# Side-chain chemistry of a minibinder against Zooshikella PhnA

A surface that mixes exposed aromatic rings with charged groups poses a double problem: a binder must cover the nonpolar patches without stranding the polar atoms beside them. Here that surface belongs to the PhnA protein from Zooshikella, possibly a single domain of it, and the binder is a 94-residue miniprotein. All structures and outcomes are computed predictions, untested by experiment.

Target sequence: MAKGFQRDVLRKQQLENFTRELVRRYSAQCELCGARKTKLTVFEVPPVSTEINIEHCILLCETCLQQISHPKLRNIDHWRCLATAVWSEHLAAQVMAVMLTRYFAKEYDWAANLEDTLYLSPEADQWLSEIESFV

Starting binder: QIKISIEDLLNVTDTKAFFKYLRLLIKFLLSKIETSKDGELAAIAKKYYNMLDEGSDLSIKAKRRMFKSLLRKMKEEHPELFYEFFEYVQKELQ

Backbone model:
């Protein structure tokens, strides 16, 4: 029985309903790299719960989605955008940007320096601690 | 005598005041880079200056978040530098 596949299709359809509201709140752009005039997909920032929550959703371009999905093929030059994204007013986008910054900080000085300047809210800290167990 | 609190500095809401404090922070850090005999202190000041410089194209809202983050981090990690900056601001506002 393909329960997981059917649930994934329904979940994706429900998430697509958030697109208009996310555009209204945060503009029609990728919330990590700022790409405009391109397809934007609703992405759930980990950890993913059984109930969907728009407050945990961000809009991403195809490039960011593919880079997130394929860690070993990530293009570090693309992720220089994290120098901007970590300052996002959207908590979920900030959390995702910081998670990626911490990942790259293990190898790249610019990311380590960026991480070292961050003062995070208690909410962001709590959220990031939950992701560490996921990733 | 004109005085501001640490809270006034960290939570500045007025746009004119914000850009004044940001300019003072830049001047202060450049001065520390140029004049410090302590190589560690100069390196710390250069790290903060480079972050401000890299963020020069950020929106006003993002600049405010960066400014508050940098000052808060400085206060926690390098309190002597933070209080020197705070005293510098008090003198410049006199």
């Amino acid at each position: 029985m393909a329960k997981g596949f059917q649930r994934d299709v329904l979940r994706k359809q429900q998430l697509e309903n958030f697109t208009r509201e996310l555009v209204r709140r945060y503009s029609a752009q990728c919330e990590l790299c700022g790409a405009r005039k391109t397809k934007l997909t609703v992405f759930e920032v980990p950890p993913v719960s059984t109930e969907i929550n728009i407050e945990h959703c961000i809009l991403l371009c195809e490039t960011c989605l593919q880079q997130i999905s394929h860690p070993k093929l990530r293009n570090i030059d693309h992720w220089r955008c994290l120098a901007t994204a970590v300052w996002s007013e959207h908590l979920a986008a900030q959390v995702m940007a910081v998670m990626l910054t911490r990942y790259f900080a293990k190898e790249y000085d610019w990311a380590a320096n960026l991480e070292d300047t961050l003062y995070l809210s208690p909410e962001a800290d709590q959220w990031l601690s939950e992701i560490e167990s996921f990733v | 005598q004109i005085k501001i609190s640490i809270e006034d500095l960290l939570n500045v809401t007025d746009t004119k005041a914000f850009f004044k404090y940001l300019r003072l922070l830049i001047k202060f850090l450049l001065s520390k880079i140029e004049t410090s005999k302590d190589g560690e202190l100069a390196a710390i000041a250069k790290k903060y200056y480079n972050m401000l410089d890299e963020g020069s194209d950020l929106s006003i809202k993002a600049k405010r978040r960066m400014f508050k983050s940098l000052l808060r981090k400085m206060k926690e990690e390098h309190p002597e530098l933070f209080y020197e900056f705070f005293e510098y601001v008090q003198k410049e506002l006199q």

The binder initially meets the target through helix 3, helix 4 and the loop between them. Each trial makes substitutions in the template, the best binder so far, and is compared with it.

## Helix 4 and the end of helix 3

Trial 1 combines R65E, S69K and L70F in helix 4. Arg65 hydrogen-bonds to the backbone of target Trp87 and lies against Glu89. Ser69 touches Trp87 and bonds to the backbone of Thr117 and Tyr119, while Leu70 rests on Thr117. The variant scores below the template, with no reliable binding mode. Repulsion from Glu89 or crowding at position 69 could be responsible.

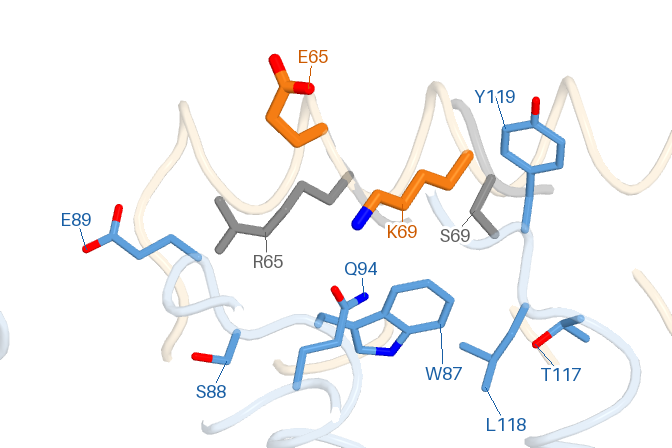
S69K and R65E, laid onto the earlier design's pose near target Trp87, Glu89 and Tyr119, with old side chains gray, new ones orange and target residues blue. Here and below, any dashes link polar atoms that lie close in one sampled model; the text goes by what most predictions agree on, which may be fewer bonds.

Trial 2 pairs R65N with E76Y, replacing the same arginine and a helix 4 glutamate that touches target Tyr119. It scores below the template, and its placement is uncertain. Asparagine may be too short to reach the Trp87 backbone, though either substitution could be at fault.

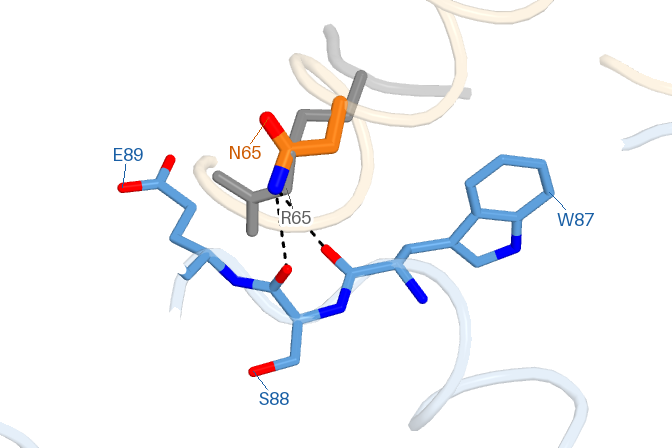
R65N with target Trp87, Ser88 and Glu89.

In trial 3, E54Y replaces the helix 3 partner in a salt bridge with target Arg80, and L70T alters the contact with Thr117. The pair scores below the template and yields no dependable complex. Losing the charge pair and shrinking a nonpolar side chain are both plausible costs.

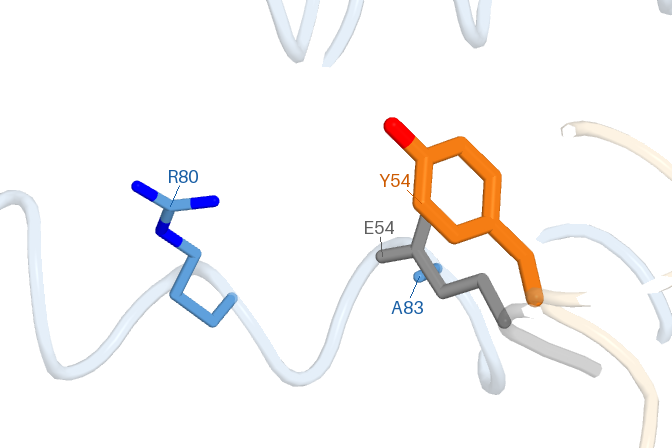
E54Y with target Arg80 and Ala83.

## The periphery of the interface

Trial 4 makes I26K in helix 2, which has no steady target contact, and R72K in helix 4, which lies against target Tyr119. The variant scores above the template and replaces it. Lys72 still meets Tyr119 and Lys26 stays off the interface, so the contacts do not explain the gain.

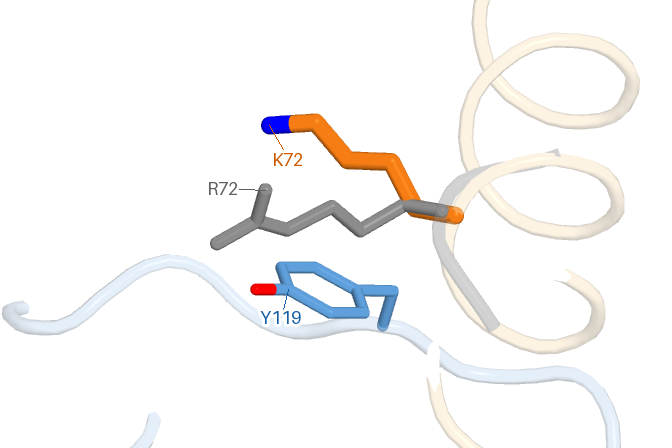
R72K with target Tyr119.

Trial 5, I4V, shortens a loop residue that makes no lasting contact with the target. It scores level with the template and is not kept. Valine is likewise uninvolved in the interface.

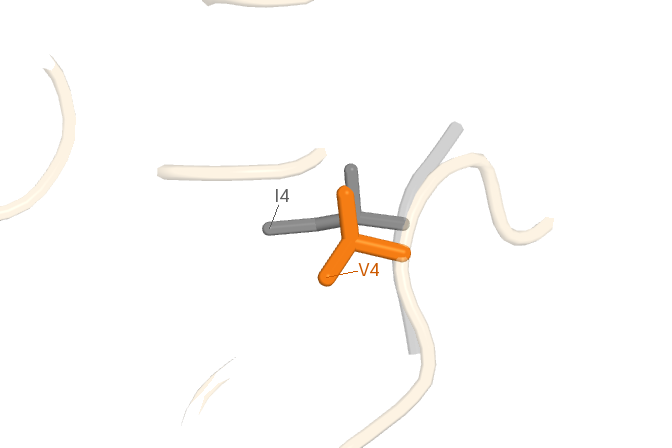
I4V, with no target residue near enough to be drawn.

Trial 6 reverses charges with K47D and E76K. Lys47, in helix 3, touches target Asn113 and forms a salt bridge with Asp116, whereas Glu76 only grazes Tyr119. The result scores far below the template and cannot be placed reliably. An aspartate facing Asp116 is a likely, though unisolated, cause.

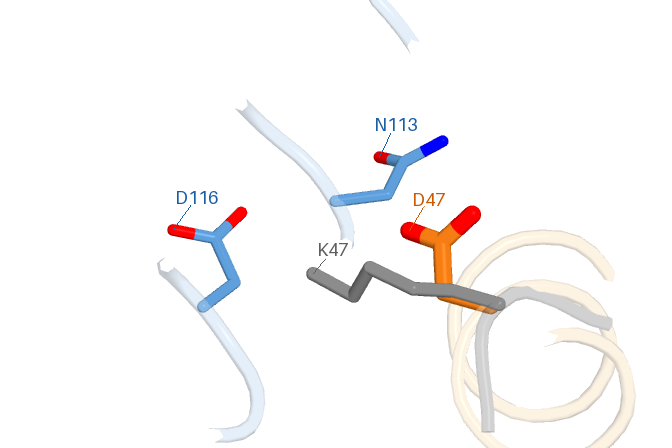
K47D, laid onto the earlier design's pose, with target Asn113 and Asp116.

## The surface from Asn113 to Tyr119

Trial 7 makes M51V in helix 3, where methionine contacts target Asn113, Leu114 and Thr117. It scores far above the template and is carried forward. Val51 keeps these partners and adds Trp87. Binder Lys47 gains Thr117, Lys73 exchanges Asp116 for Leu118 and Tyr119, and Ser69 loses its bond to Thr117. The compact, less flexible valine probably lets the helices settle into a better fit.

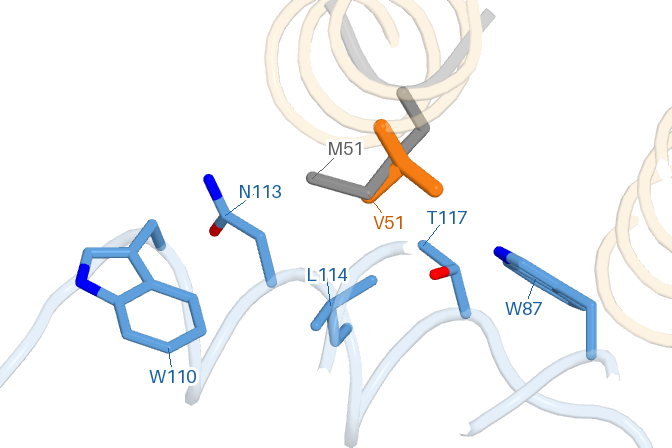
M51V with target Trp87, Trp110, Asn113, Leu114 and Thr117.

Trial 8 combines Y48F in helix 3 with M66I and K73A in helix 4. Tyr48 touches target Thr117, Met66 touches Trp87, and Lys73 runs along Thr117, Leu118 and Tyr119. This variant scores far below the template, leaving the binding mode unresolved. Alanine cannot cover what lysine did, but the lost hydroxyl or the branched isoleucine may also matter.

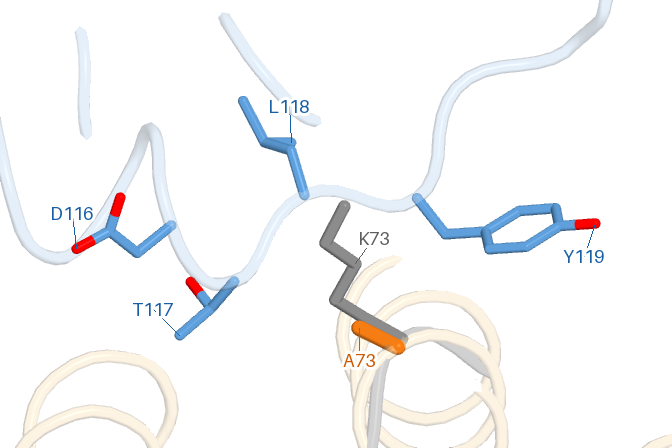
K73A, laid onto the earlier design's pose, with target Asp116, Thr117, Leu118 and Tyr119.

Trial 9 introduces K47H, L58F and K72V. Lys47 pairs with target Asp116, the loop residue Leu58 sits on Thr84 and Trp87, and Lys72 meets Tyr119. The combination scores far below the template, without a trustworthy pose. Histidine, short and mostly neutral, is probably a poor partner for Asp116, although the other substitutions may contribute.

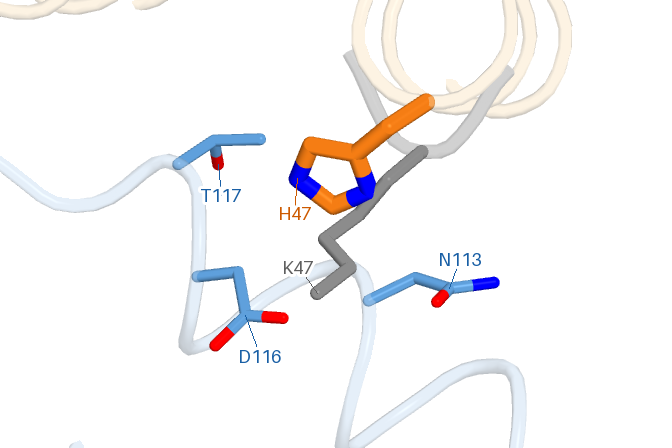
K47H with target Asn113, Asp116 and Thr117.

Trial 10 tests K73R alone, at the lysine lying along target residues 117 to 119. It scores below the template. Arginine hydrogen-bonds to the Asp116 backbone and retains Thr117 and Leu118, but loses Tyr119. The new bond apparently does not compensate for leaving the tyrosine.

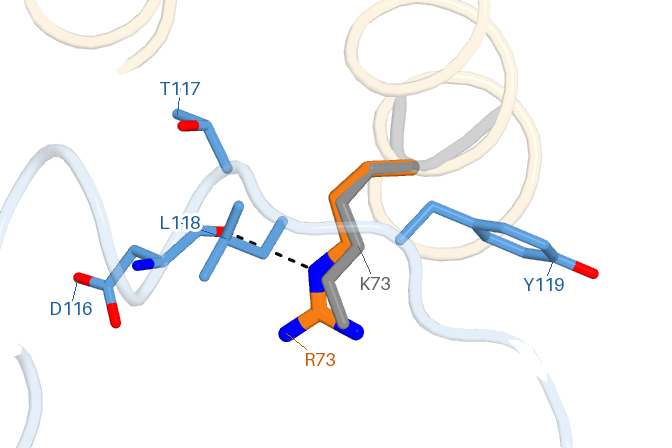
K73R with target Asp116, Thr117, Leu118 and Tyr119.

Trial 11 joins K47N and L58F with A62N. The first two again replace partners of target Asp116 and of Thr84 and Trp87; Ala62, in helix 4, only brushes Trp87. The variant scores far below the template. Asn47 bonds to the Asn113 backbone but gives up Asp116 and Thr117, and binder Val51 loses Asn113. Phe58 and Asn62 keep their predecessors' contacts. The missing salt bridge is one likely cost, and a poorly fitting phenylalanine could be another.

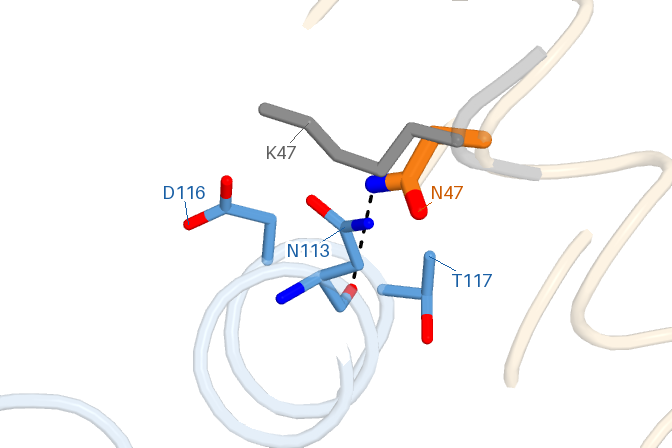
K47N with target Asn113, Asp116 and Thr117.

## Trp87 and the flanking charges

Trial 12 applies E54R and K72D to the residues that meet target Arg80 and Tyr119, respectively. It scores below the template. Arg54 reaches Trp110 but brings a positive charge close to Arg80, which probably outweighs that contact. Asp72 still touches Tyr119, now joined by binder Glu76, while Val51 loses Asn113.

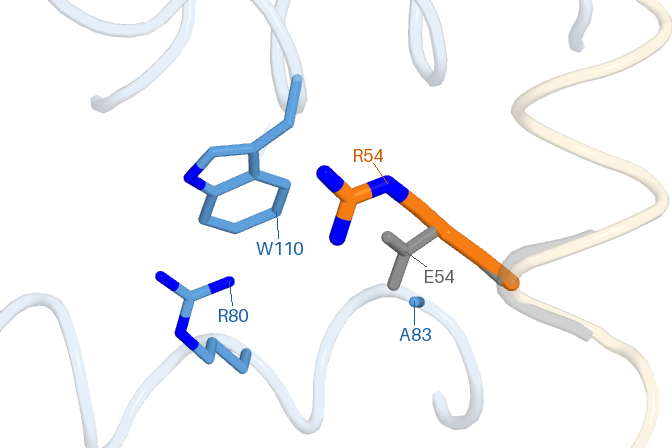
E54R with target Arg80, Ala83 and Trp110.

Trial 13, L58S, changes only the loop leucine on target Thr84 and Trp87. Serine scores far below the template, and no convincing complex emerges. A small polar side chain presumably cannot supply the nonpolar cover that leucine gives this patch.

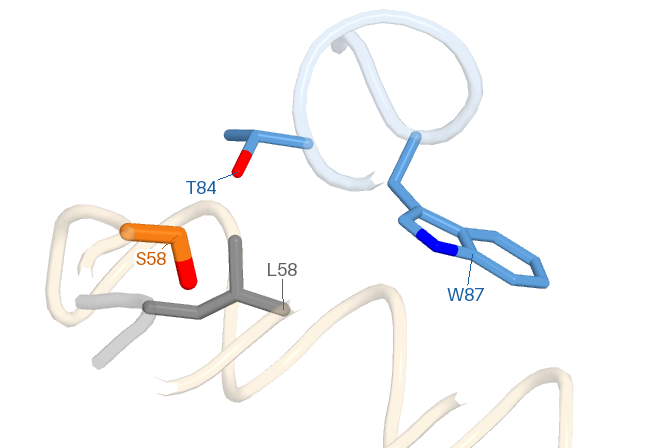
L58S with target Thr84 and Trp87.

Trial 14 makes S69N, where serine touches target Trp87 and bonds to the Tyr119 backbone. The substitution scores below the template. Asn69 keeps both interactions and also presses against Tyr119, but binder Val51 loses Asn113. The larger side chain may nudge the binder out of its preferred position.

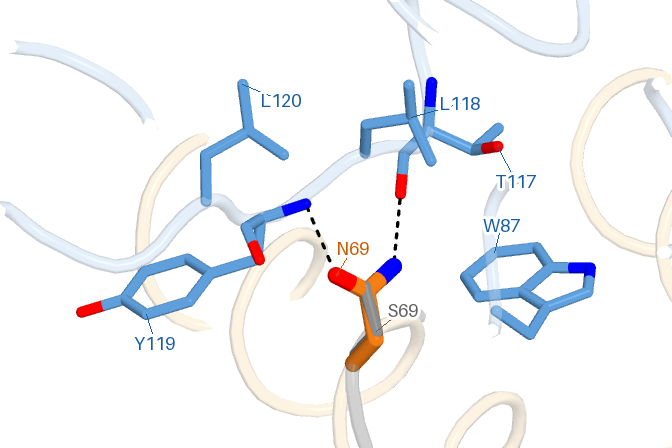
S69N with target Trp87, Thr117, Leu118, Tyr119 and Leu120.

Trial 15 combines E54D, A62L and L70F. Glu54 pairs with target Arg80, Ala62 skims Trp87, and Leu70 now touches both Trp87 and Thr117. The variant scores above the template and takes its place. Asp54 preserves the salt bridge, Leu62 rests fully against Trp87, and Phe70 keeps both partners. Elsewhere, binder Lys61 pairs with Glu89, Arg65 bonds to the Ser88 backbone and Lys73 regains Asp116, while Lys47 and Val51 lose Thr117.

Fuller burial of Trp87 may explain the gain, but no substitution is isolated. L70F also appeared in trial 1, so its value cannot be judged apart from its companions and template.

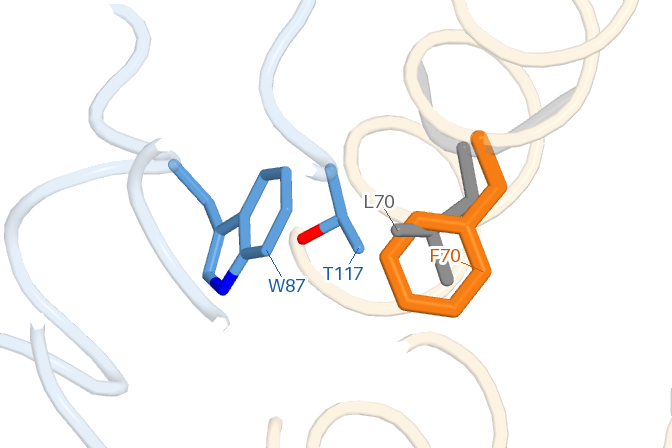
L70F with target Trp87 and Thr117.

Trial 16 makes Q1S at the N-terminus, which has no steady target contact, and K61P in helix 4, at the lysine paired with target Glu89. It scores about even with the template, which is retained. Neither new residue engages the target, suggesting that this salt bridge contributes little.

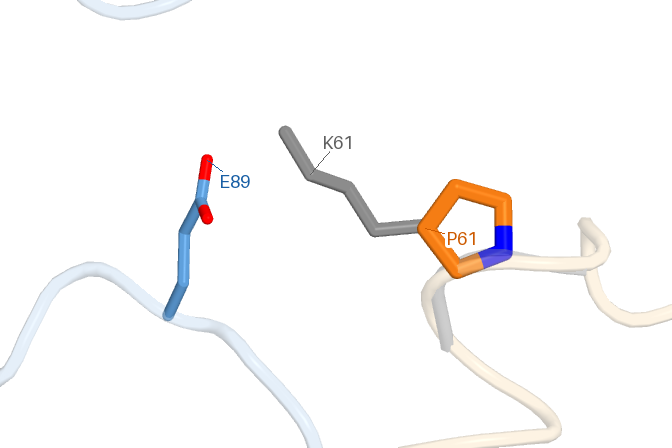
K61P with target Glu89.

Trial 17 pairs L58M with F70T. Leu58 contacts target Thr84 and Trp87, and Phe70 contacts Trp87 and Thr117. The pair scores far below the template. Met58 keeps both partners, but Thr70 leaves Trp87 and scarcely reaches Thr117. Binder Val51 and Ser69 regain Thr117 and Arg65 leans on Trp87, evidently without making up the loss. Reduced cover at position 70 is a plausible cause, though methionine may share the blame.

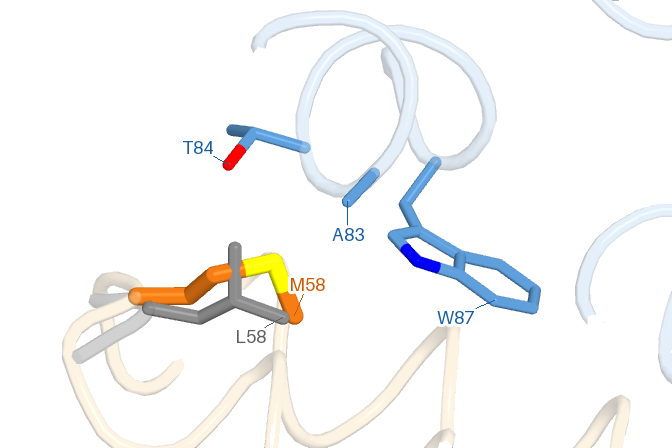
L58M with target Ala83, Thr84 and Trp87.

## What the target wants from a binder

The best design comes from trial 15 and carries I26K, M51V, E54D, A62L, L70F and R72K. It scores far above the starting binder, and its interface is predicted with confidence.

Final binder: QIKISIEDLLNVTDTKAFFKYLRLLKKFLLSKIETSKDGELAAIAKKYYNVLDDGSDLSIKLKRRMFKSFLKKMKEEHPELFYEFFEYVQKELQ

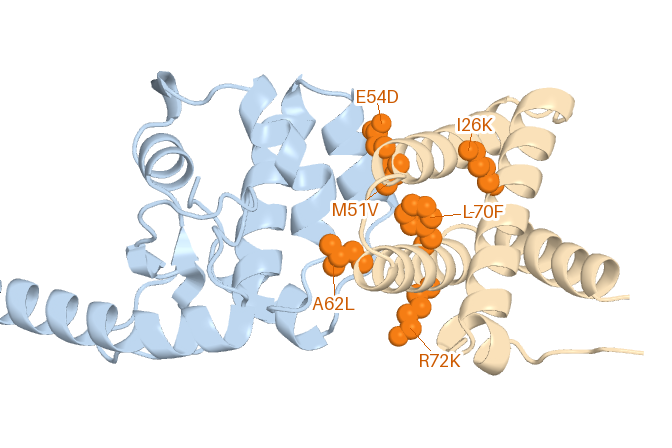
The final complex, with the target pale blue, the binder pale orange and side chains that differ from the start as orange spheres.

The predictions favor well-fitted nonpolar side chains around target Trp87, supplied by binder Val51, Leu58, Leu62, Met66 and Phe70. Single substitutions give the firmest support to compact valine at 51 and to leucine over serine at 58. They also favor small serine at 69, bonded to the Tyr119 backbone, and lysine at 73, lying along target residues 116 to 119.

Evidence from combined substitutions is less direct. It favors lysine at binder position 47 opposite target Asp116, an acid at 54 opposite Arg80, and arginine at 65 to reach the backbone of Trp87 and Ser88. The salt bridge to Glu89 appears dispensable.

The predictions disfavor like charges facing target Arg80 or Asp116, small polar residues at binder positions 58 and 70, and added bulk at 69. An extra hydrogen bond or contact does not by itself improve predicted binding, particularly when an existing one is lost.